Minibinder variants against a Pentapetalae serine hydrolase domain-containing protein

Target, a serine hydrolase domain-containing protein: MAPGEAEEGQTQPERRPRIICLHGFRTSGKILRTLVERWHESILQKLDLVFLDGPYPAQGKSAVEGIFDPPYYEWFQANEECLRYIESYMLENGPFDGFLGFSQGGLLAAALPGIQAQGLALTKVPKIKFLIIISGAKFGGSKFGMPPIAANAFSSPIRCPSLHFIDDRSEETMLRFIEKITNI

Starting minibinder, 68 residues: EKPLLIIIMPKEEGWEEEVREIRERYGEDFEVIIYILDPNKPPSHFGILVMKAVERLGEYIKEEARRN

Computed backbone of the complex, before any changes:
């Protein structure tokens, strides 16, 4: 290496925050990346974004069919496997500083700090420092689609972010968000 | 100190009550910042809110680094 290059290496930029991005109901990491990559380059250069696919193939039609290509994924079934899936990813590819969640992925992200604080999951990874939630769905909670462990995480004031289940109105709201951000 | 919670949400019917509920639910445990996306504004409004969110995140990370 040339001597001058060694001196320049001493002024390297600070490490960018590394963020797991959680897509919405029956969409994908690729779809969320497509939407986020339309953000201004000066913003994208400040972040280290990783787009994760939900662990389950979509088991029904997606609101974005015909707009974005499959495959499509879901975060929830009638168990807590998505939490172990996320933790495993963080252990293999980390460290991560925070989460960005879109629509249903935002609801999932909102639950994670409380779940971690209770010791119910994500116990092997660093404390979550921040969340960015881009919600196309209302906060207020729904009883369907929530993992059993995550449901208990919302029983205390410290641990209780509300979760919304995706319904017809939530899918329409997600589509409206997608339409708005595709023209950035 | 408190983890940062940034929310960008649509200005739909009942949004004021939802903001109040979010602040009541999370305000003791998070530094809560909520940006309201106005459906009557052009798509660039979303880009502006994203830019504000990322700038606030940058400030938060710098503050955390100075404390450590």
């Amino acid at each position: 290496m040339a001597p001058g290059e060694a001196e320049e290496g001493q002024t390297q930029p600070e490490r960018r925050p590394r963020i797991i991005c959680l897509h919405g109901f029956r969409t994908s990491g690729k779809i969320l990346r497509t939407l986020v990559e339309r953000w201004h380059e000066s913003i994208l250069q400040k972040l280290d974004l990783v787009f994760l696919d939900g662990p389950y193939p979509a088991q029904g039609k997606s609101a974005v069919e015909g707009i974005f290509d499959p495959p499509y994924y879901e975060w929830f079934q009638a168990n807590e496997e998505c939490l172990r899936y996320i933790e495993s990813y963080m252990l293999e590819n980390g460290p991560f500083d925070g989460f960005l969640g879109f629509s249903q992925g935002g609801l999932l992200a909102a639950a994670l700090p409380g779940i971690q604080a209770q010791g119910l999951a994500l116990t092997k990874v660093p404390k979550i420092k921040f969340l960015i939630i881009i919600s196309g769905a209302k906060f207020g909670g729904s009883k369907f689609g929530m993992p059993p462990i995550a449901a208990n995480a919302f029983s205390s004031p410290i641990r209780c972010p509300s979760l919304h289940f995706i319904d017809d109105r939530s899918e329409e709201t997600m589509l409206r968000f997608i339409e708005k951000i595709t023209n950035i | 100190e408190k983890p940062l919670l940034i929310i960008i949400m649509p200005k739909e019917e009942g949004w004021e009550e939802e903001v109040r509920e979010i602040r009541e639910r999370y305000g003791e445990d998070f530094e809560v910042i909520i940006y309201i996306l106005d459906p009557n504004k052009p798509p660039s409004h979303f880009g502006i809110l994203v830019m504000k969110a990322v700038e606030r995140l940058g400030e938060y990370i710098k503050e955390e680094a100075r404390r450590n």

The site centred on a hydrophobic target strand, F130 to S135. In the starting model, the binder's first strand paired with it and the preceding K129 through backbone hydrogen bonds from L4, I6 and I8. The binder's first helix lay against the target loop carrying K138 and F139, and its second helix covered target W39, I43, L47 and F130. All structures and binding outcomes here were computed, and none was measured. Each round mutated the parent, meaning the best design up to that point.

In round 1, calculations indicated that Y60F favored complex formation. Y60, in the binder's second helix, had hydrogen-bonded to the backbone of target K129, whereas F60 only grazed target K129 and F130. The hydroxyl was apparently dispensable, though the contacts did not explain why removing it helped. Y60F was carried forward.

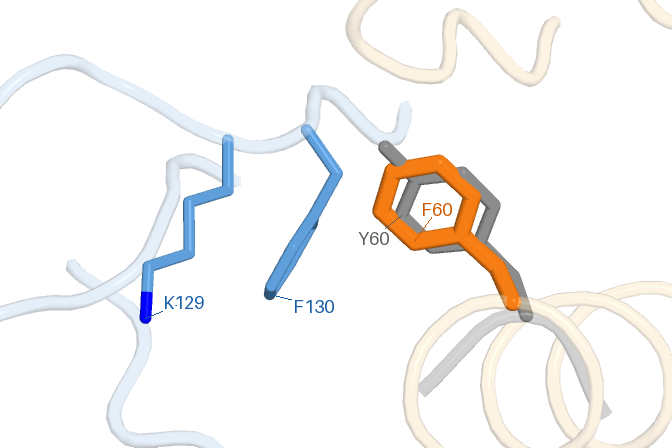
Y60F beside target K129 and F130, with the old side chain in gray, the new one in orange and target residues in blue. Throughout, dashed lines are the polar contacts of just the one model drawn; some don't hold up in repeat predictions, and the text doesn't count them.

As a result of I6Y/I8L in round 2, much of the predicted affinity was lost. Both isoleucines had paired with the target strand, and I6 had also rested against target I132. The variant could not be placed reliably. Tyrosine may have been too bulky for this seam, but the two mutations were not separated, and both were dropped.

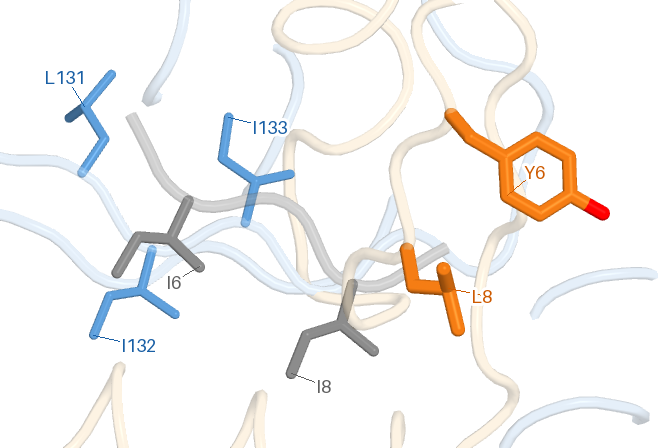
I6Y/I8L laid onto the parent's pose, with target L131, I132 and I133.

The modelled interface after Y26W, in round 3, was plausibly less stable. In the binder's first helix, Y26 had leaned on target F139, while W26 reached target F144 and A150 instead. Elsewhere, binder I61 gained contact with target F130, but binder P39 and F46 lost their links to target K180 and F177, respectively. The larger ring may have disturbed the fit at a distance. The parent stood.

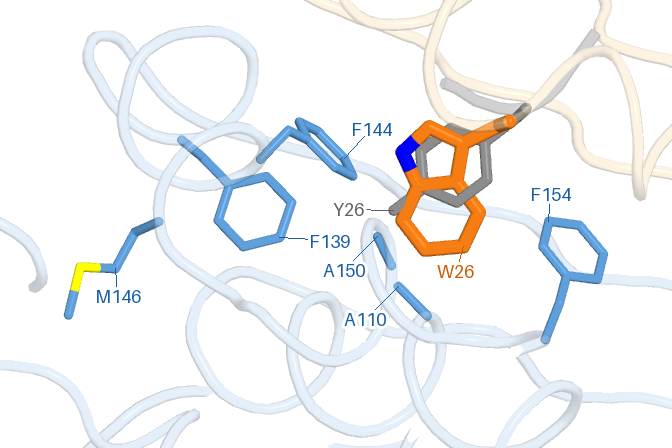
Y26W among target F139, F144, M146 and A150.

With I22L/L57Y in round 4, the predicted association deteriorated sharply. I22 in the binder's first helix had contacted target F139, and L57 in the second helix had contacted target F130. No dependable pose remained. Either aromatic patch may have needed the original aliphatic shape, and neither mutation was kept.

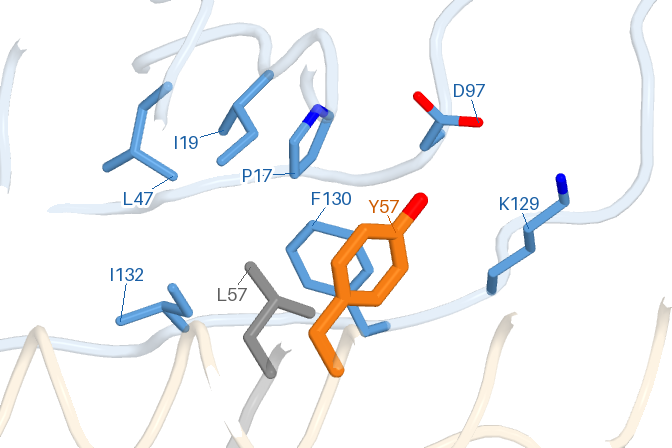
L57Y with nearby target residues, including P17, I19, L47 and F130.

Swapping in I7N/F60Y in round 5 was predicted to leave a far weaker binder. I7, on the binder's pairing strand, had sat against target F139, and the variant had no well-defined binding mode. F60Y merely restored a residue that the starting complex had accommodated, so the polar asparagine at a hydrophobic contact was the likelier cause. The parent was retained.

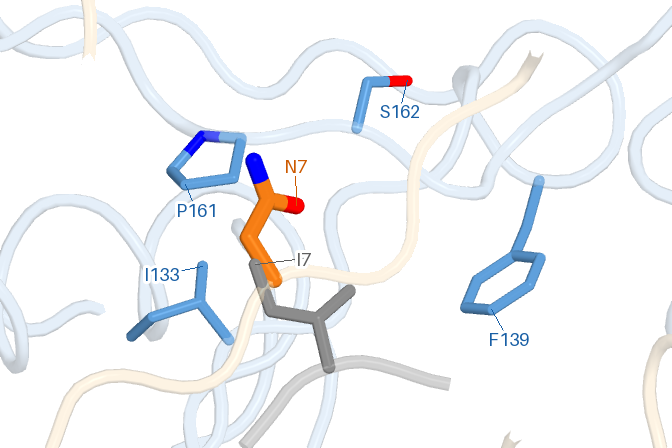
I7N near target I133, F139, P161 and S162.

In round 6, E1S/I33T, when placed in the parent, appeared highly favorable to predicted binding. E1 at the binder's N terminus had only brushed target K127, whereas S1 formed a backbone hydrogen bond to it. Position 33, in the binder's second strand, made no lasting target contact before or after. The new bond may have secured the end of the strand pairing, but an effect of T33 on the binder's own fold was also possible. Both were carried forward.

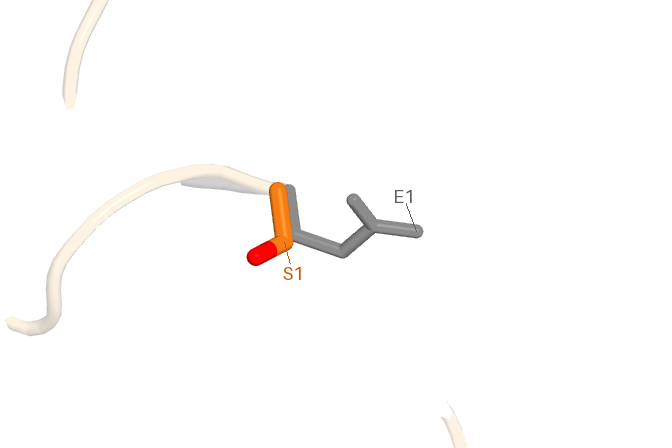
E1S, with no target residue close enough to be drawn.

Calculations in round 7 indicated that M51L/E64R strongly disfavored complex formation. In the binder's second helix, L51 touched target I43 as methionine had, and position 64 had no persistent target contact as either residue. The pose shifted, however, with binder P43 leaving target N183 and binder E18 settling against target F139. The local contacts did not account for so large a loss. The pair was discarded.

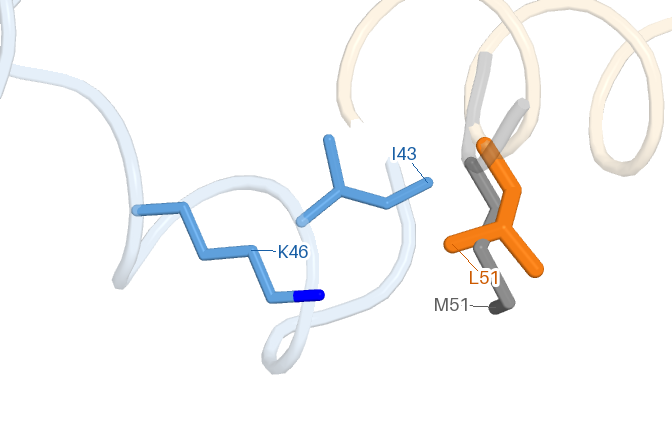
M51L beside target I43 and K46.

As a result of I8L/E18D in round 8, predicted affinity fell. Binder L8 kept the backbone bonds to target I133 and S135 and added contact with I134. E18, in the binder's first helix, had lain along target K138 and hydrogen-bonded to the backbone of F139, while D18 scarcely reached K138. Aspartate, one methylene shorter, probably could not span the gap, although I8L may have contributed. The parent was unchanged.

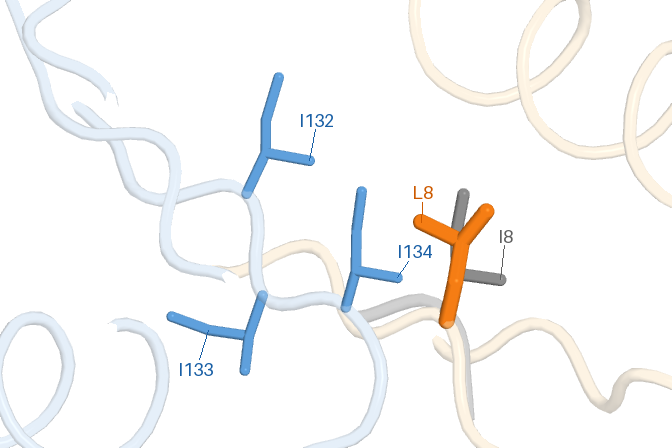
I8L against target I132, I133 and I134.

The modelled interface after L4T, in round 9, was plausibly far less stable. Binder L4 had made backbone bonds to target K129 and L131 while its side chain covered F130. With T4, no convincing complex emerged. Threonine generally suits strands, so the loss pointed to a need for a longer side chain against that ring. L4 stayed.

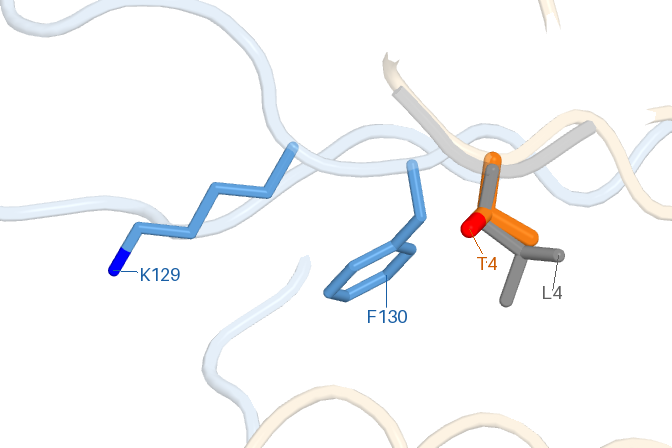
L4T next to target K129 and F130.

With P39N/I61L in round 10, the predicted association seemed to improve. In a binder loop, P39 had been only marginally in touch with target K180, and N39 made a backbone hydrogen bond to it. In the second helix, L61 kept the contact with target P17 and added F130. Binder E18 also gained contact with target F139. A less constrained loop, better hydrophobic coverage or both could have been responsible, and both mutations joined the parent.

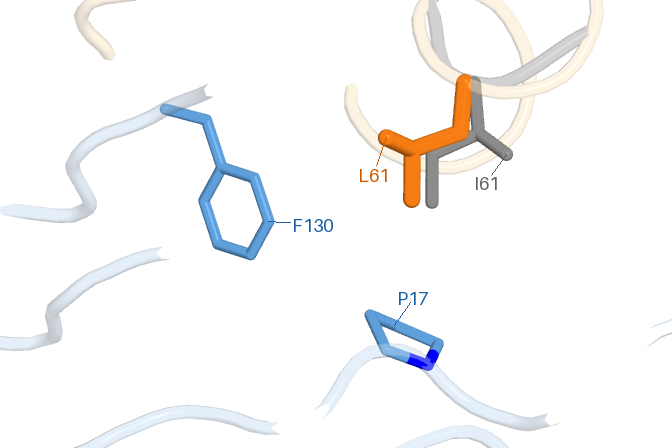
I61L with target P17 and F130.

Swapping in L5F/I7F in round 11 was expected to leave a weaker binder. On the binder's pairing strand, position 5 kept target L131 but traded I133 for P113, while position 7 kept target F139 and picked up I133. Binder P3 also gained target K127. The added contacts brought no benefit, perhaps because two neighboring rings fitted less comfortably than the aliphatic pair. Neither was adopted.

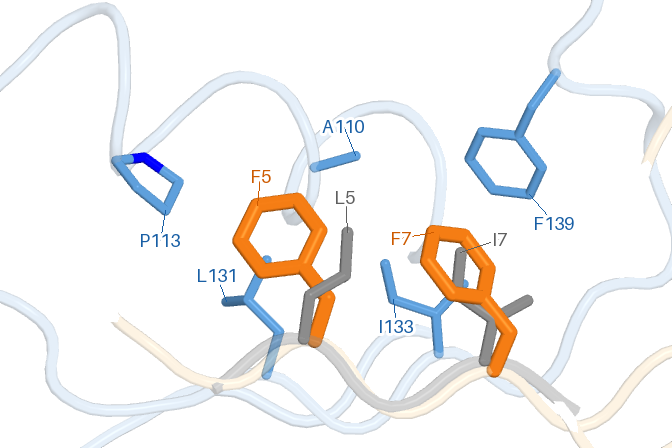
L5F/I7F facing target P113, L131, I133 and F139.

In round 12, E18I/P43W, when placed in the parent, appeared highly unfavorable to predicted binding. Binder I18 lost the glutamate's hold on target K138 and F139, and W43 in the second helix lost the proline's contact with target N183. The binder shifted and also gave up contacts with target F177 and I181. An isoleucine side chain cannot hydrogen-bond, and tryptophan is much bulkier than proline, so either could have caused the move. The parent stood.

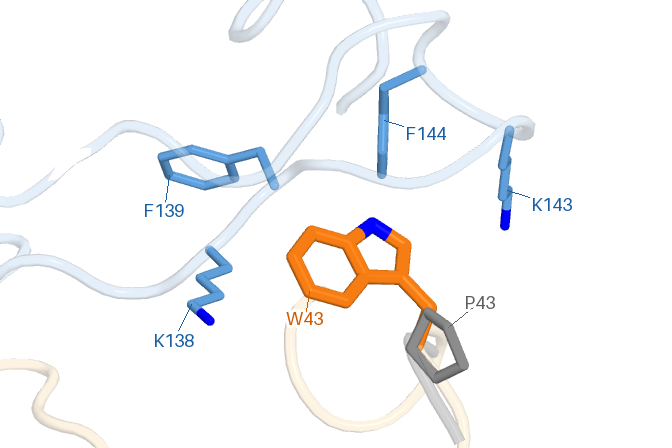
P43W with the parent laid onto the new pose, near target K138, F139, K143 and F144.

Calculations in round 13 indicated that S1W/E18G strongly disfavored complex formation. Binder S1 had bonded to target K127, and E18 had held target K138 and F139, but the variant's placement was uncertain. Glycine removes the side chain and tends to destabilize helices, which offered one explanation, though the terminal tryptophan could not be cleared. Both were dropped.

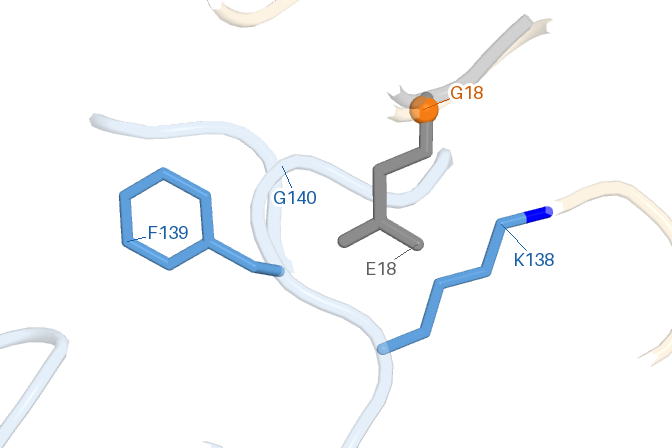
E18G laid onto the parent's pose, with target K138, F139 and G140.

As a result of L4K/F30Q in round 14, predicted affinity declined. Binder K4 preserved the strand pairing and the contact with target F130, presumably because its long aliphatic stem could stand in for leucine where threonine could not. In a binder loop, F30 had rested on target P113, while Q30 only skimmed P113 and L131. Binder I22 and V54 also lost contact with target F139 and K46, respectively. Looser hydrophobic packing was a plausible cause, and the parent was retained.

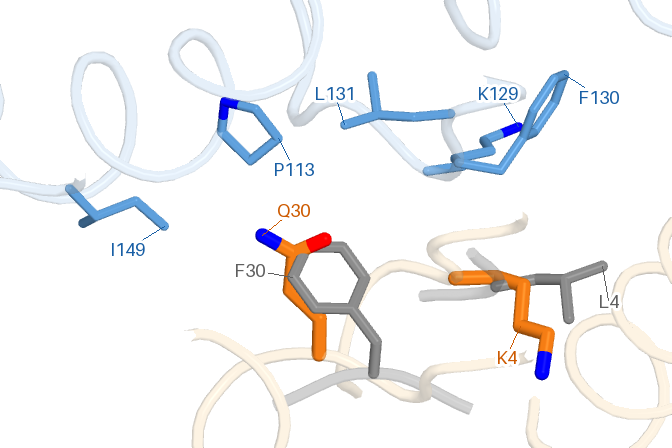
L4K/F30Q with target P113, K129, F130 and L131.

The modelled interface after K62R, in round 15, was plausibly about as stable as before. Neither lysine nor arginine at this position in the binder's second helix engaged the target steadily, and the charge was conserved. The parent kept K62.

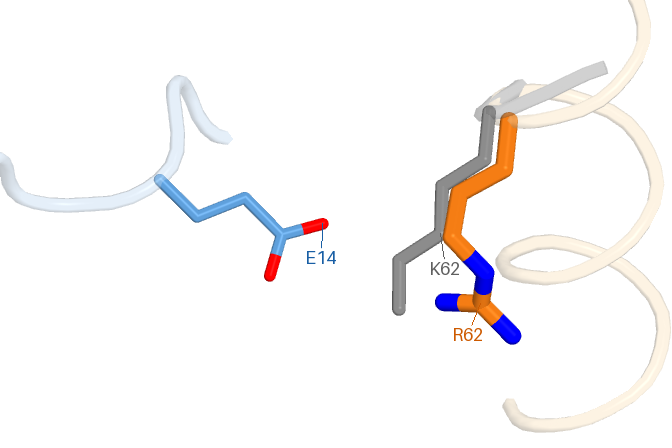
K62R with target E14.

The best design carried E1S/I33T/P39N/Y60F/I61L. It had a confidently modelled interface and was predicted to bind far better than the starting design.

Final sequence: SKPLLIIIMPKEEGWEEEVREIRERYGEDFEVTIYILDNNKPPSHFGILVMKAVERLGEFLKEEARRN

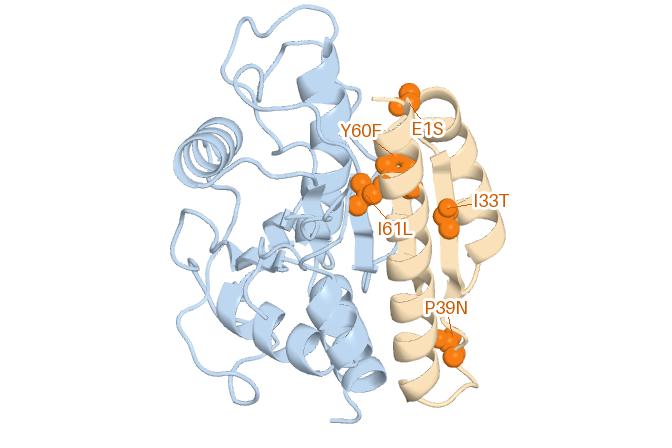
The whole final complex, with the target in pale blue, the binder in pale orange and side chains that differ from the start as orange spheres.

Overall, the predictions favored a binder strand paired with target K129 to S135 and carrying aliphatic side chains at L4, L5, I6, I7 and I8. On one flank they favored binder E18, long and polar enough to bond to the backbone of target F139, along with hydrophobic I22 and aromatic Y26 and F30. On the other, nonpolar binder residues F46, V50, M51, V54, L57 and L61 covered the target surface around W39, I43 and F130. Backbone bonds from binder S1 and N39 to target K127 and K180 accompanied gains at the edges, and phenylalanine was preferred to tyrosine at binder position 60. The predictions disfavored aromatic or short polar residues on the pairing strand, replacement of E18, a polar residue at 30 and larger rings at 26, 43 or 57, although among these only L4T and Y26W were tested alone.